The target is a gamma-glutamylcyclotransferase AIG2-like domain-containing protein from Micromonosporaceae.

Target sequence: MRYLTRSFVLGALGRRKEVEQFVGPITLAGVRGIRWVSVWPWQDGYNVSVHDVQDLNDEHYRDLSVFPPLDPEDEDDTGYGRVIGHVHDPAEALELAERDTGASPDRWVNHGVAGEDYADFVLARRAQHQP

Starting minibinder sequence: SPAERIAEYAERKRARLEGADRDELAMFAFRARGAIAQPSPSETESRRNWESLLEVAERELAAQ

Backbone model:
């Protein structure tokens, strides 16, 4: 099963592993893109990152970390996204992400897995709009 | 094309790492090693991308 229970999400973070989530489509300043969110260990705590990136619109691109940012001012980002907070407690990090990014508590996945949700999203969108 | 946009972003990431300070390089290397170590269903090309950028970061760290 792709989605982690809350206990497994907290366990992964406690073992210093990253968790992530594909959130969905966004529009920023009239530009369409997609959002994914990551919570990743750093120093003695956890960073919450928001990734507003270009929608490549192709189910074969499943590594979200290679998707270029929507905002050209974020081009100096080496892939850690826009960090919106750094907190010591992993449960508080999840709450921050869920409160401020649109992340859903029941859609957290292991690092590298969120691109599978993106691929499903692309395929579902195309199936709904094909003649 | 998506491939061209991905390649352009990869080049920008490489250039940024070549100009990064020690703290940023250390943070990136830590994340990259974690990514390479985790099992991933969308596996081989993603791993190569992380490994390529990790090599740049480690080279830059060694030069400092």
């Amino acid at each position: 099963m792709r989605y982690l229970t809350r206990s497994f999400v907290l366990g992964a973070l406690g073992r210093r592993k990253e968790v992530e989530q594909f959130v969905g489509p966004i529009t920023l300043a009239g530009v369409r893109g997609i959002r994914w969110v990551s919570v990743w260990p750093w120093q003695d705590g956890y960073n919450v990152s928001v990734h507003d990136v270009q929608d490549l619109n192709d189910e074969h691109y499943r590594d979200l970390s290679v998707f270029p940012p929507l905002d050209p001012e974020d081009e100096d980002d080496t892939g850690y996204g826009r960090v919106i907070g750094h907190v010591h407690d992993p449960a508080e990090a999840l709450e921050l992400a869920e409160r401020d990014t649109g992340a859903s508590p029941d859609r957290w996945v292991n690092h590298g897995v969120a691109g599978e949700d993106y691929a499903d999203f692309v395929l579902a969108r195309r199936a709904q709009h094909q003649p | 094309s998506p491939a061209e946009r991905i390649a352009e972003y990869a080049e920008r990431k490489r250039a940024r790492l070549e100009g990064a300070d020690r703290d940023e390089l250390a943070m990136f290397a830590f994340r990259a090693r974690g990514a390479i170590a985790q099992p991933s269903p969308s596996e081989t090309e993603s791993r190569r991308n992380w490994e390529s950028l990790l090599e740049v970061a480690e080279r830059e760290l060694a030069a400092q």

All structures and shifts in binding described here are predicted by a computer model, and none is measured.

The first candidate makes two changes to the starting binder, which serves as the reference: P to L at position 41 and S to N at position 46. The binder's P41, in a loop, has no lasting contact with the target, while S46, in helix 3, hydrogen-bonds to target D63. The candidate ranks about the same, and neither change is kept. N46 rests against D63 without the hydrogen bond, and L41 only grazes that residue. Unless the two changes offset each other, the bond seems to matter little.

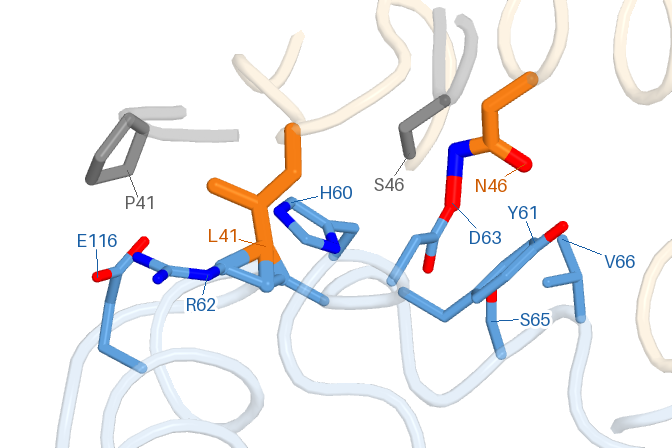
P to L at position 41 and S to N at position 46, with old side chains gray, new ones orange, and target residues including Y61, R62 and D63 blue. The close-ups each come from a single predicted structure, whose polar contacts are dashed; some don't hold up in repeat predictions, and the text doesn't count them.

The next candidate combines R to G at position 12 with L to M at position 17, both in helix 1. R12 lightly brushes target P68 and P69, and L17 has no consistent partner on the target. The ranking hardly moves, so the reference stands. Neither new residue engages the target. Nearby contacts are traded, perhaps evenly: binder Y9 gains a hydrogen bond to target E75, for example, while binder K13 loses its bond to the backbone of target S65.

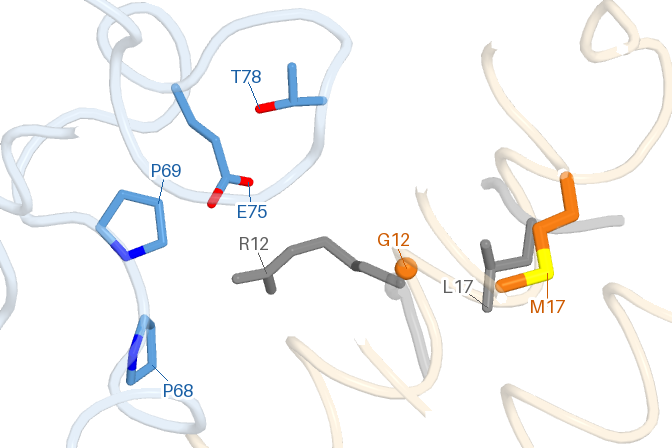
R to G at position 12 and L to M at position 17, with target P68, P69, E75 and T78.

In helix 2, R to K at position 31 replaces an arginine that forms a salt bridge with target E18, lies against W40 and Y80, and hydrogen-bonds to the backbone of G79. This candidate ranks better and becomes the reference. Lysine keeps the salt bridge and the aromatic contacts but gives up the backbone bond, while binder Q38 now reaches target K17 and the backbone of E18. The smaller charged group may let the helix settle more favorably against the target.

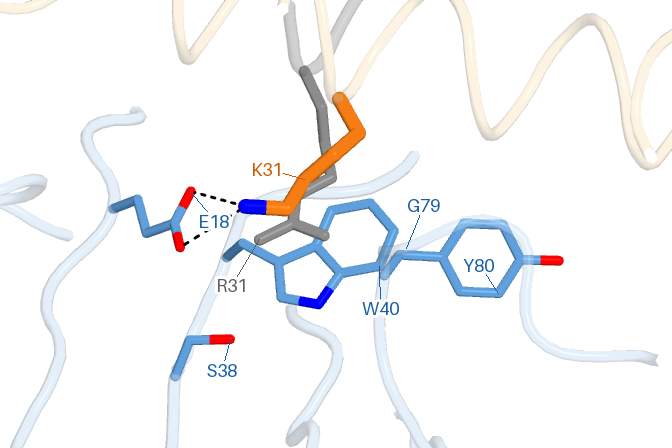
R to K at position 31, among target E18, W40, G79 and Y80.

Two changes in helix 1 come together, A to L at position 10 and K to L at position 13. A10 makes no regular target contact, whereas K13 lies against target T78 and donates a hydrogen bond to the backbone of S65. The pair ranks better, and both leucines join K31 in the reference. L10 meets target V66, L13 covers T78 and G79, and binder F28 also comes against G79. Added nonpolar contact probably outweighs the lost hydrogen bond, though the gain cannot be assigned to either leucine alone.

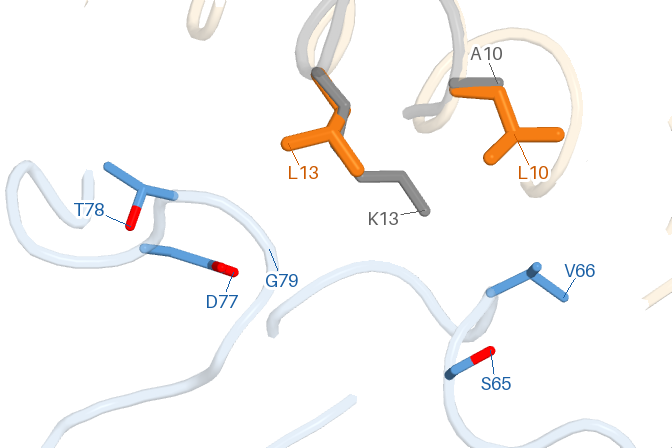
A to L at position 10 and K to L at position 13, with target S65, V66, T78 and G79.

Farther along helix 1, L to A at position 17 shortens a side chain that now just skims target T78. The result ranks far worse and is set aside. A17 has no stable target contact, and the interface shifts: despite some new contacts, binder L13 leaves T78, F28 leaves G79, and K31 loses its salt bridge to target E18. Leucine's slight direct contact does not explain so large an effect. Since methionine is tolerated here in an earlier pair, a sizable nonpolar residue may be needed to brace the binder's own helices.

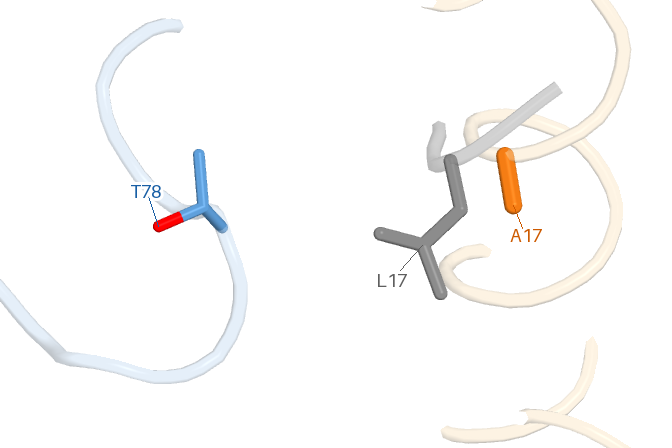
L to A at position 17, near target T78.

Another candidate alters two aromatic residues, with Y to V at position 9 and F to L at position 30. Y9, in helix 1, spans target V66, F67, P68 and P69, and F30, in helix 2, sits on target P41 and W42. It ranks far worse, and both rings stay. V9 reaches only V66 and P68, L30 trades P41 for W40, and binder Q38 loses its hold on target K17 and E18. Smaller aliphatic groups likely cover these surfaces less well than flat rings, but this pair alone cannot apportion the loss.

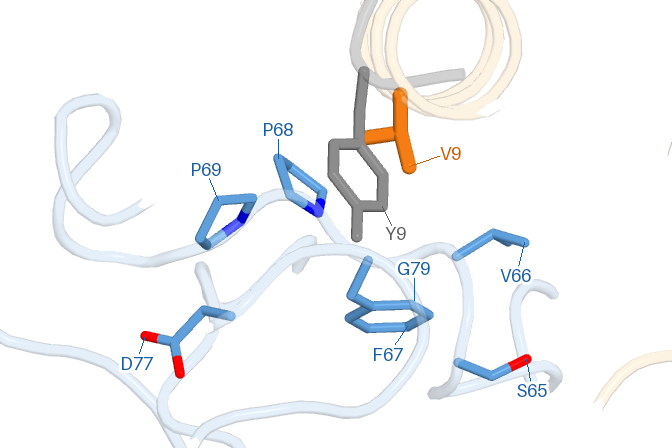
Y to V at position 9, with target V66, F67, P68 and P69.

A to E at position 26 puts a negative charge in helix 2, where alanine is in marginal contact with target W42. The candidate ranks level with the reference and is not adopted. Glutamate makes the same faint contact, suggesting that its carboxylate can remain in solvent at the rim of the interface.

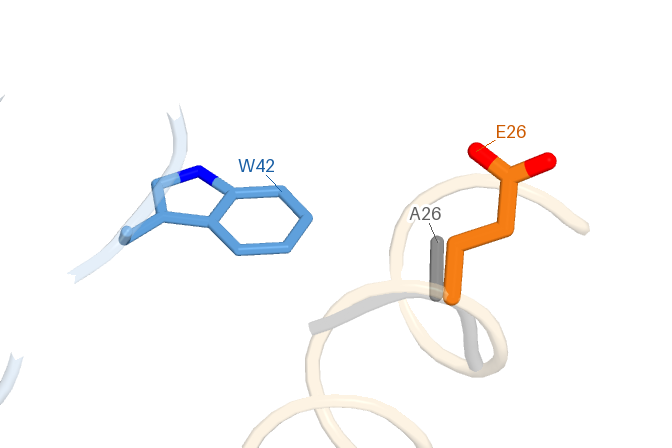
A to E at position 26, beside target W42.

Also in helix 2, F to L at position 28 removes a ring that rests on target G79 and Y80. The ranking is essentially unchanged, and F28 remains. Leucine touches the same residues, so nonpolar bulk appears to be enough at this position.

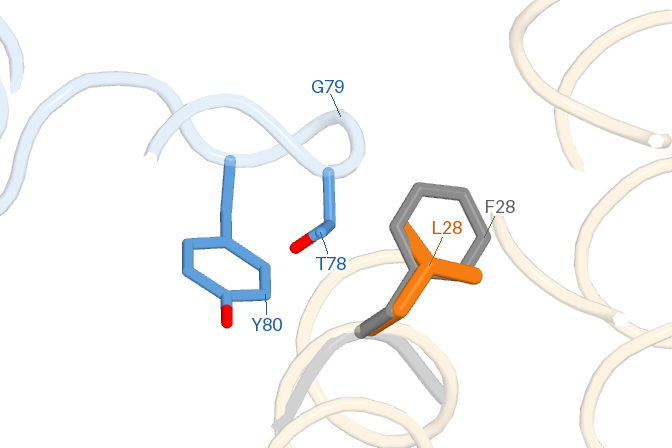
F to L at position 28, with target T78, G79 and Y80.

S to K at position 46 replaces the helix 3 serine that hydrogen-bonds to target D63. This ranks worse, so serine is retained. Lysine lies along D63 and bonds to the backbone of target G112, but forms no salt bridge with the aspartate. The earlier asparagine also lacks the D63 bond, with no evident penalty, so the likelier cost is that of confining a long, charged side chain without pairing its charge.

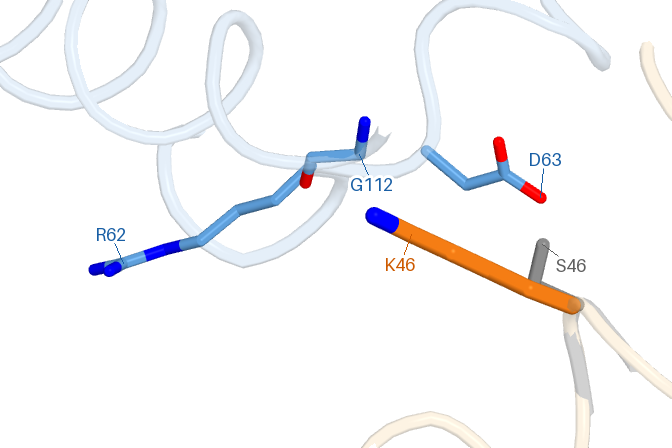
S to K at position 46, with target R62, D63 and G112.

Q to E at position 38 changes a helix 2 residue that touches target K17 and H111 and hydrogen-bonds to the backbone of E18. Candidate and reference rank alike, and glutamine stays. Glutamate preserves these contacts while bringing its negative charge close to that of E18. Attraction to the neighboring target K17 may balance the repulsion.

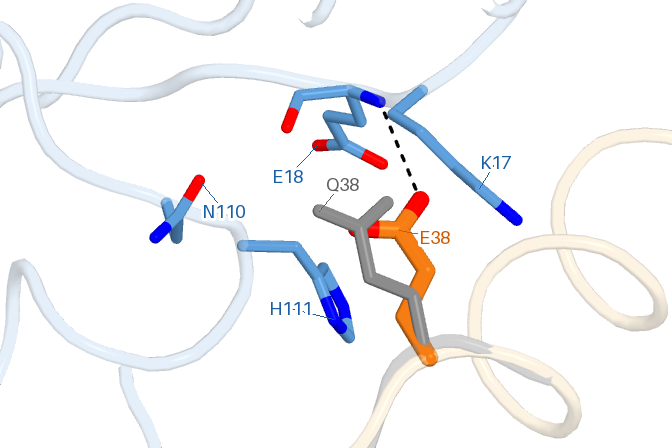
Q to E at position 38, with target K17, E18 and H111.

F to L at position 30 now appears alone, removing the ring that lies on target P41 and W42. It ranks worse and is dropped. L30 again contacts W40 and W42 instead, and binder Q38 again lets go of target K17 and E18. Phenylalanine probably fits the proline and tryptophan surface better and helps to seat helix 2. The loss is smaller than when valine also occupies position 9, which implies that the valine carries a cost of its own.

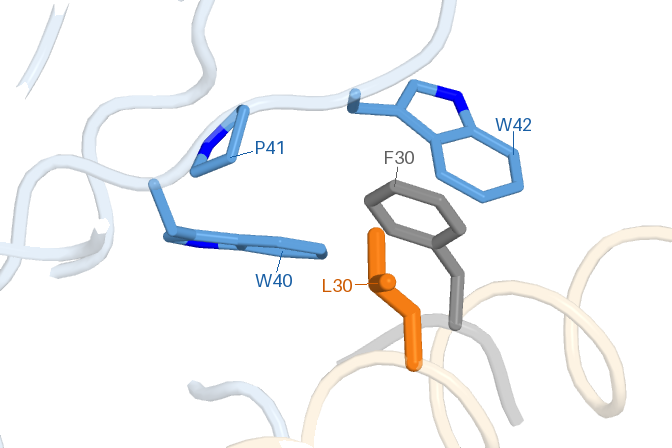
F to L at position 30, against target W40, P41 and W42.

Near the start of helix 1, R to A at position 5 takes away a side chain that hydrogen-bonds to target Q54. There is little difference in rank, and the reference is unchanged. Alanine makes only glancing contact with target Q54, L56 and P68. The arginine's bond is plausibly an exposed one, worth little when water can satisfy both partners.

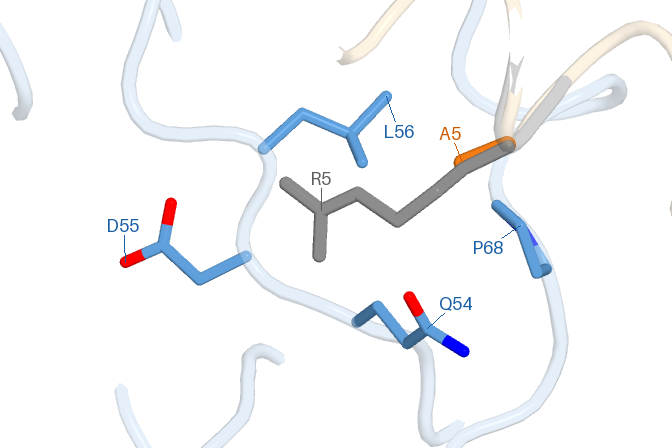
R to A at position 5, with target Q54, L56 and P68.

Y to F at position 9 removes the hydroxyl from the ring that covers target V66 through P69. The candidate ranks on a par with the reference, which keeps its tyrosine. Phenylalanine covers the same stretch, and binder R16 gains a hydrogen bond to the backbone of target D77. Taken with the valine result, this points to the ring as the useful part of the residue.

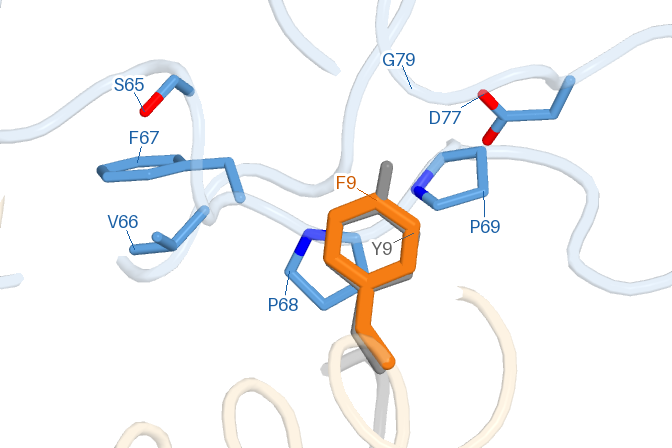
Y to F at position 9, alongside target V66, F67, P68 and P69.

M to W at position 27 enlarges a helix 2 side chain that nestles among target W40, W42 and Y80. The design ranks far worse, and the change is discarded. Tryptophan touches the same aromatic residues, but binder L13 and F28 separate from target G79 and Q38 leaves target K17, while binder E43 picks up target R62 and D63. The rigid indole seems to be accommodated only by displacing the binder.

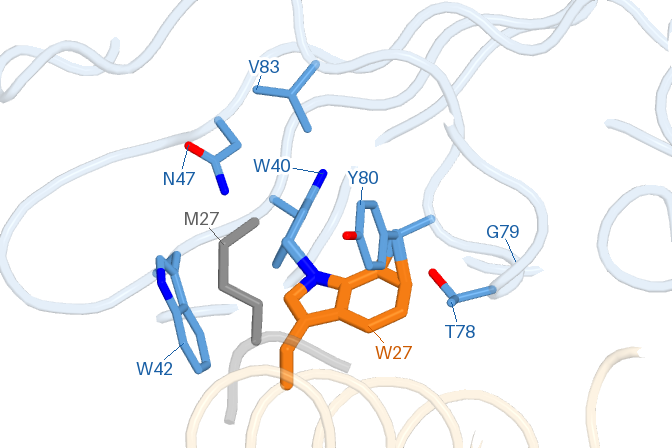
M to W at position 27, among target W40, W42 and Y80.

M to L at position 27 is then paired with A to R at position 35, also in helix 2. M27 occupies that aromatic cluster, while A35 scarcely reaches target H111. Together they rank far worse, and neither is carried forward. L27 still touches target W40, W42 and Y80, and R35 adds a salt bridge to target E18 and hydrogen bonds to S65 and H111, but binder F28 loses target G79 and Y80. The branched leucine may fit poorly, the large arginine may shift the helix, or both. New polar contacts evidently do not ensure a better rank.

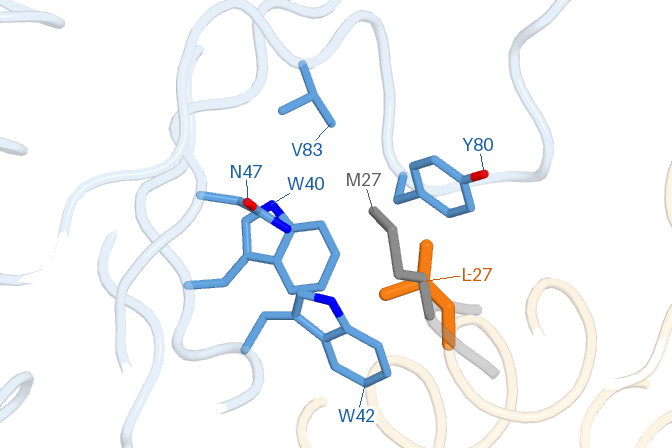
M to L at position 27, with target W40, W42 and Y80.

M to R at position 27 offers a long, charged side chain in place of the methionine lying between target W40, W42 and Y80. It ranks worse, and methionine stays. Arginine keeps W42 and Y80 and hydrogen-bonds to the latter, but loses W40. Its flexibility may explain why it suffers less than tryptophan, while its charge probably suits this largely nonpolar site less well than methionine's thioether.

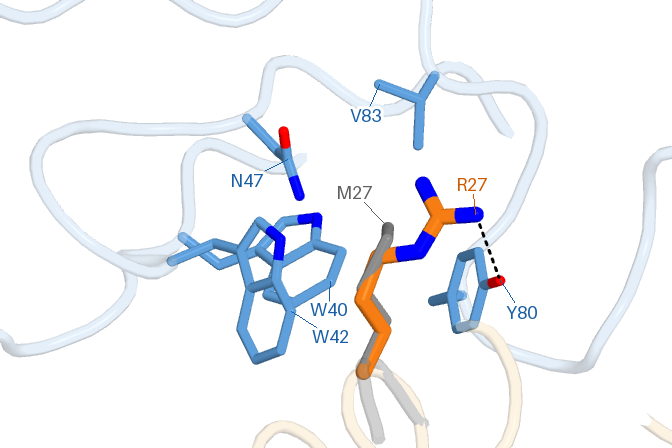
M to R at position 27, with target W40, W42, N47 and Y80.

R to G at position 5 removes the entire side chain that bonds to target Q54. The rank holds roughly steady, and arginine remains in the reference. Glycine has only a faint contact with target P68. Like the alanine result, this suggests that the side chain here adds little to predicted binding.

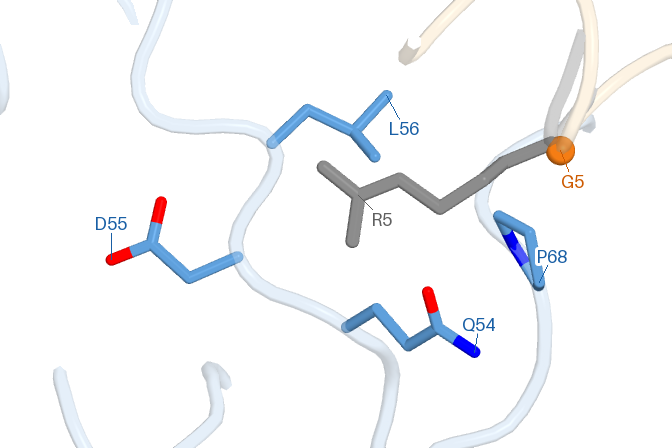
R to G at position 5, near target Q54, L56 and P68.

P to L at position 39 alters the loop after helix 2, where proline has no persistent contact with the target. This candidate ranks better and becomes the reference. Leucine only brushes target H111, so the contacts do not readily explain the gain. Releasing proline's constraint on the backbone may help the end of the helix to settle.

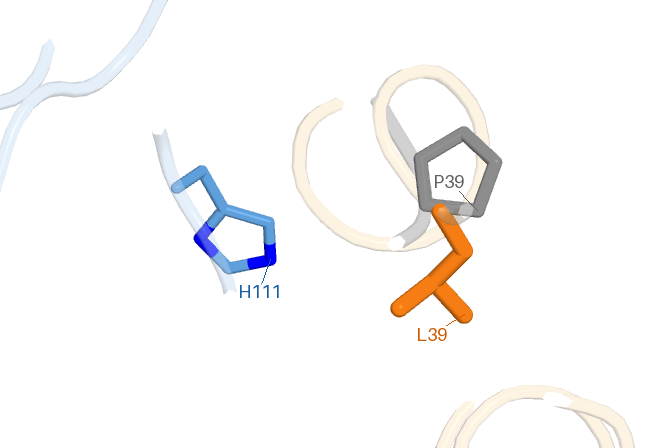
P to L at position 39, near target H111.

The best design overall carries R to K at position 31, A to L at position 10, K to L at position 13 and P to L at position 39. It ranks far better than the start, and its interface is predicted with confidence.

Its sequence is: SPAERIAEYLERLRARLEGADRDELAMFAFKARGAIAQLSPSETESRRNWESLLEVAERELAAQ

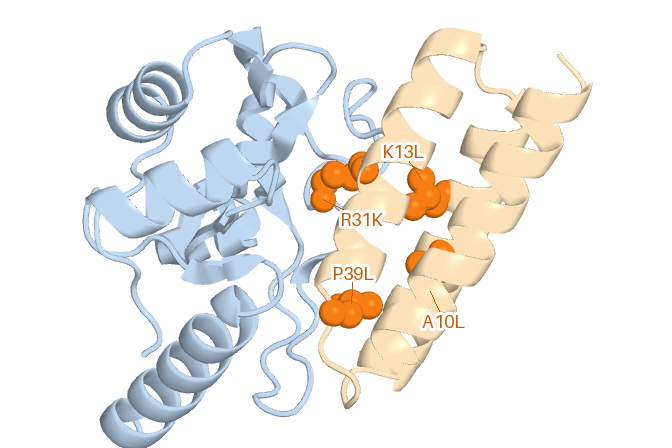
The whole final complex, with the target pale blue, the binder pale orange, and the side chains that differ from the start as orange spheres.

Against this target, the predictions favor a mainly nonpolar interface carried by two helices. On binder helix 1, they favor an aromatic ring at position 9, either tyrosine or phenylalanine, over target V66 through P69, and the leucine pair at positions 10 and 13, facing target V66 and G79. Binder P2 and I6 cover target L56 and Y61, though no candidate tests them. On helix 2, the preference is for a flexible methionine at position 27 among target W40, W42 and Y80, phenylalanine at position 30 on target P41 and W42, and lysine over arginine at position 31, paired with target E18. Either phenylalanine or leucine serves at position 28.

Around this core, the predictions favor a large nonpolar residue at binder position 17, leucine over proline at position 39, and a small polar residue at position 46, while positions 5, 12, 26 and 38 tolerate the changes tried. They weigh against trimming position 17 to alanine, replacing the rings at positions 9 and 30 with smaller aliphatic groups, putting a bulky or charged residue at position 27, and placing lysine at position 46.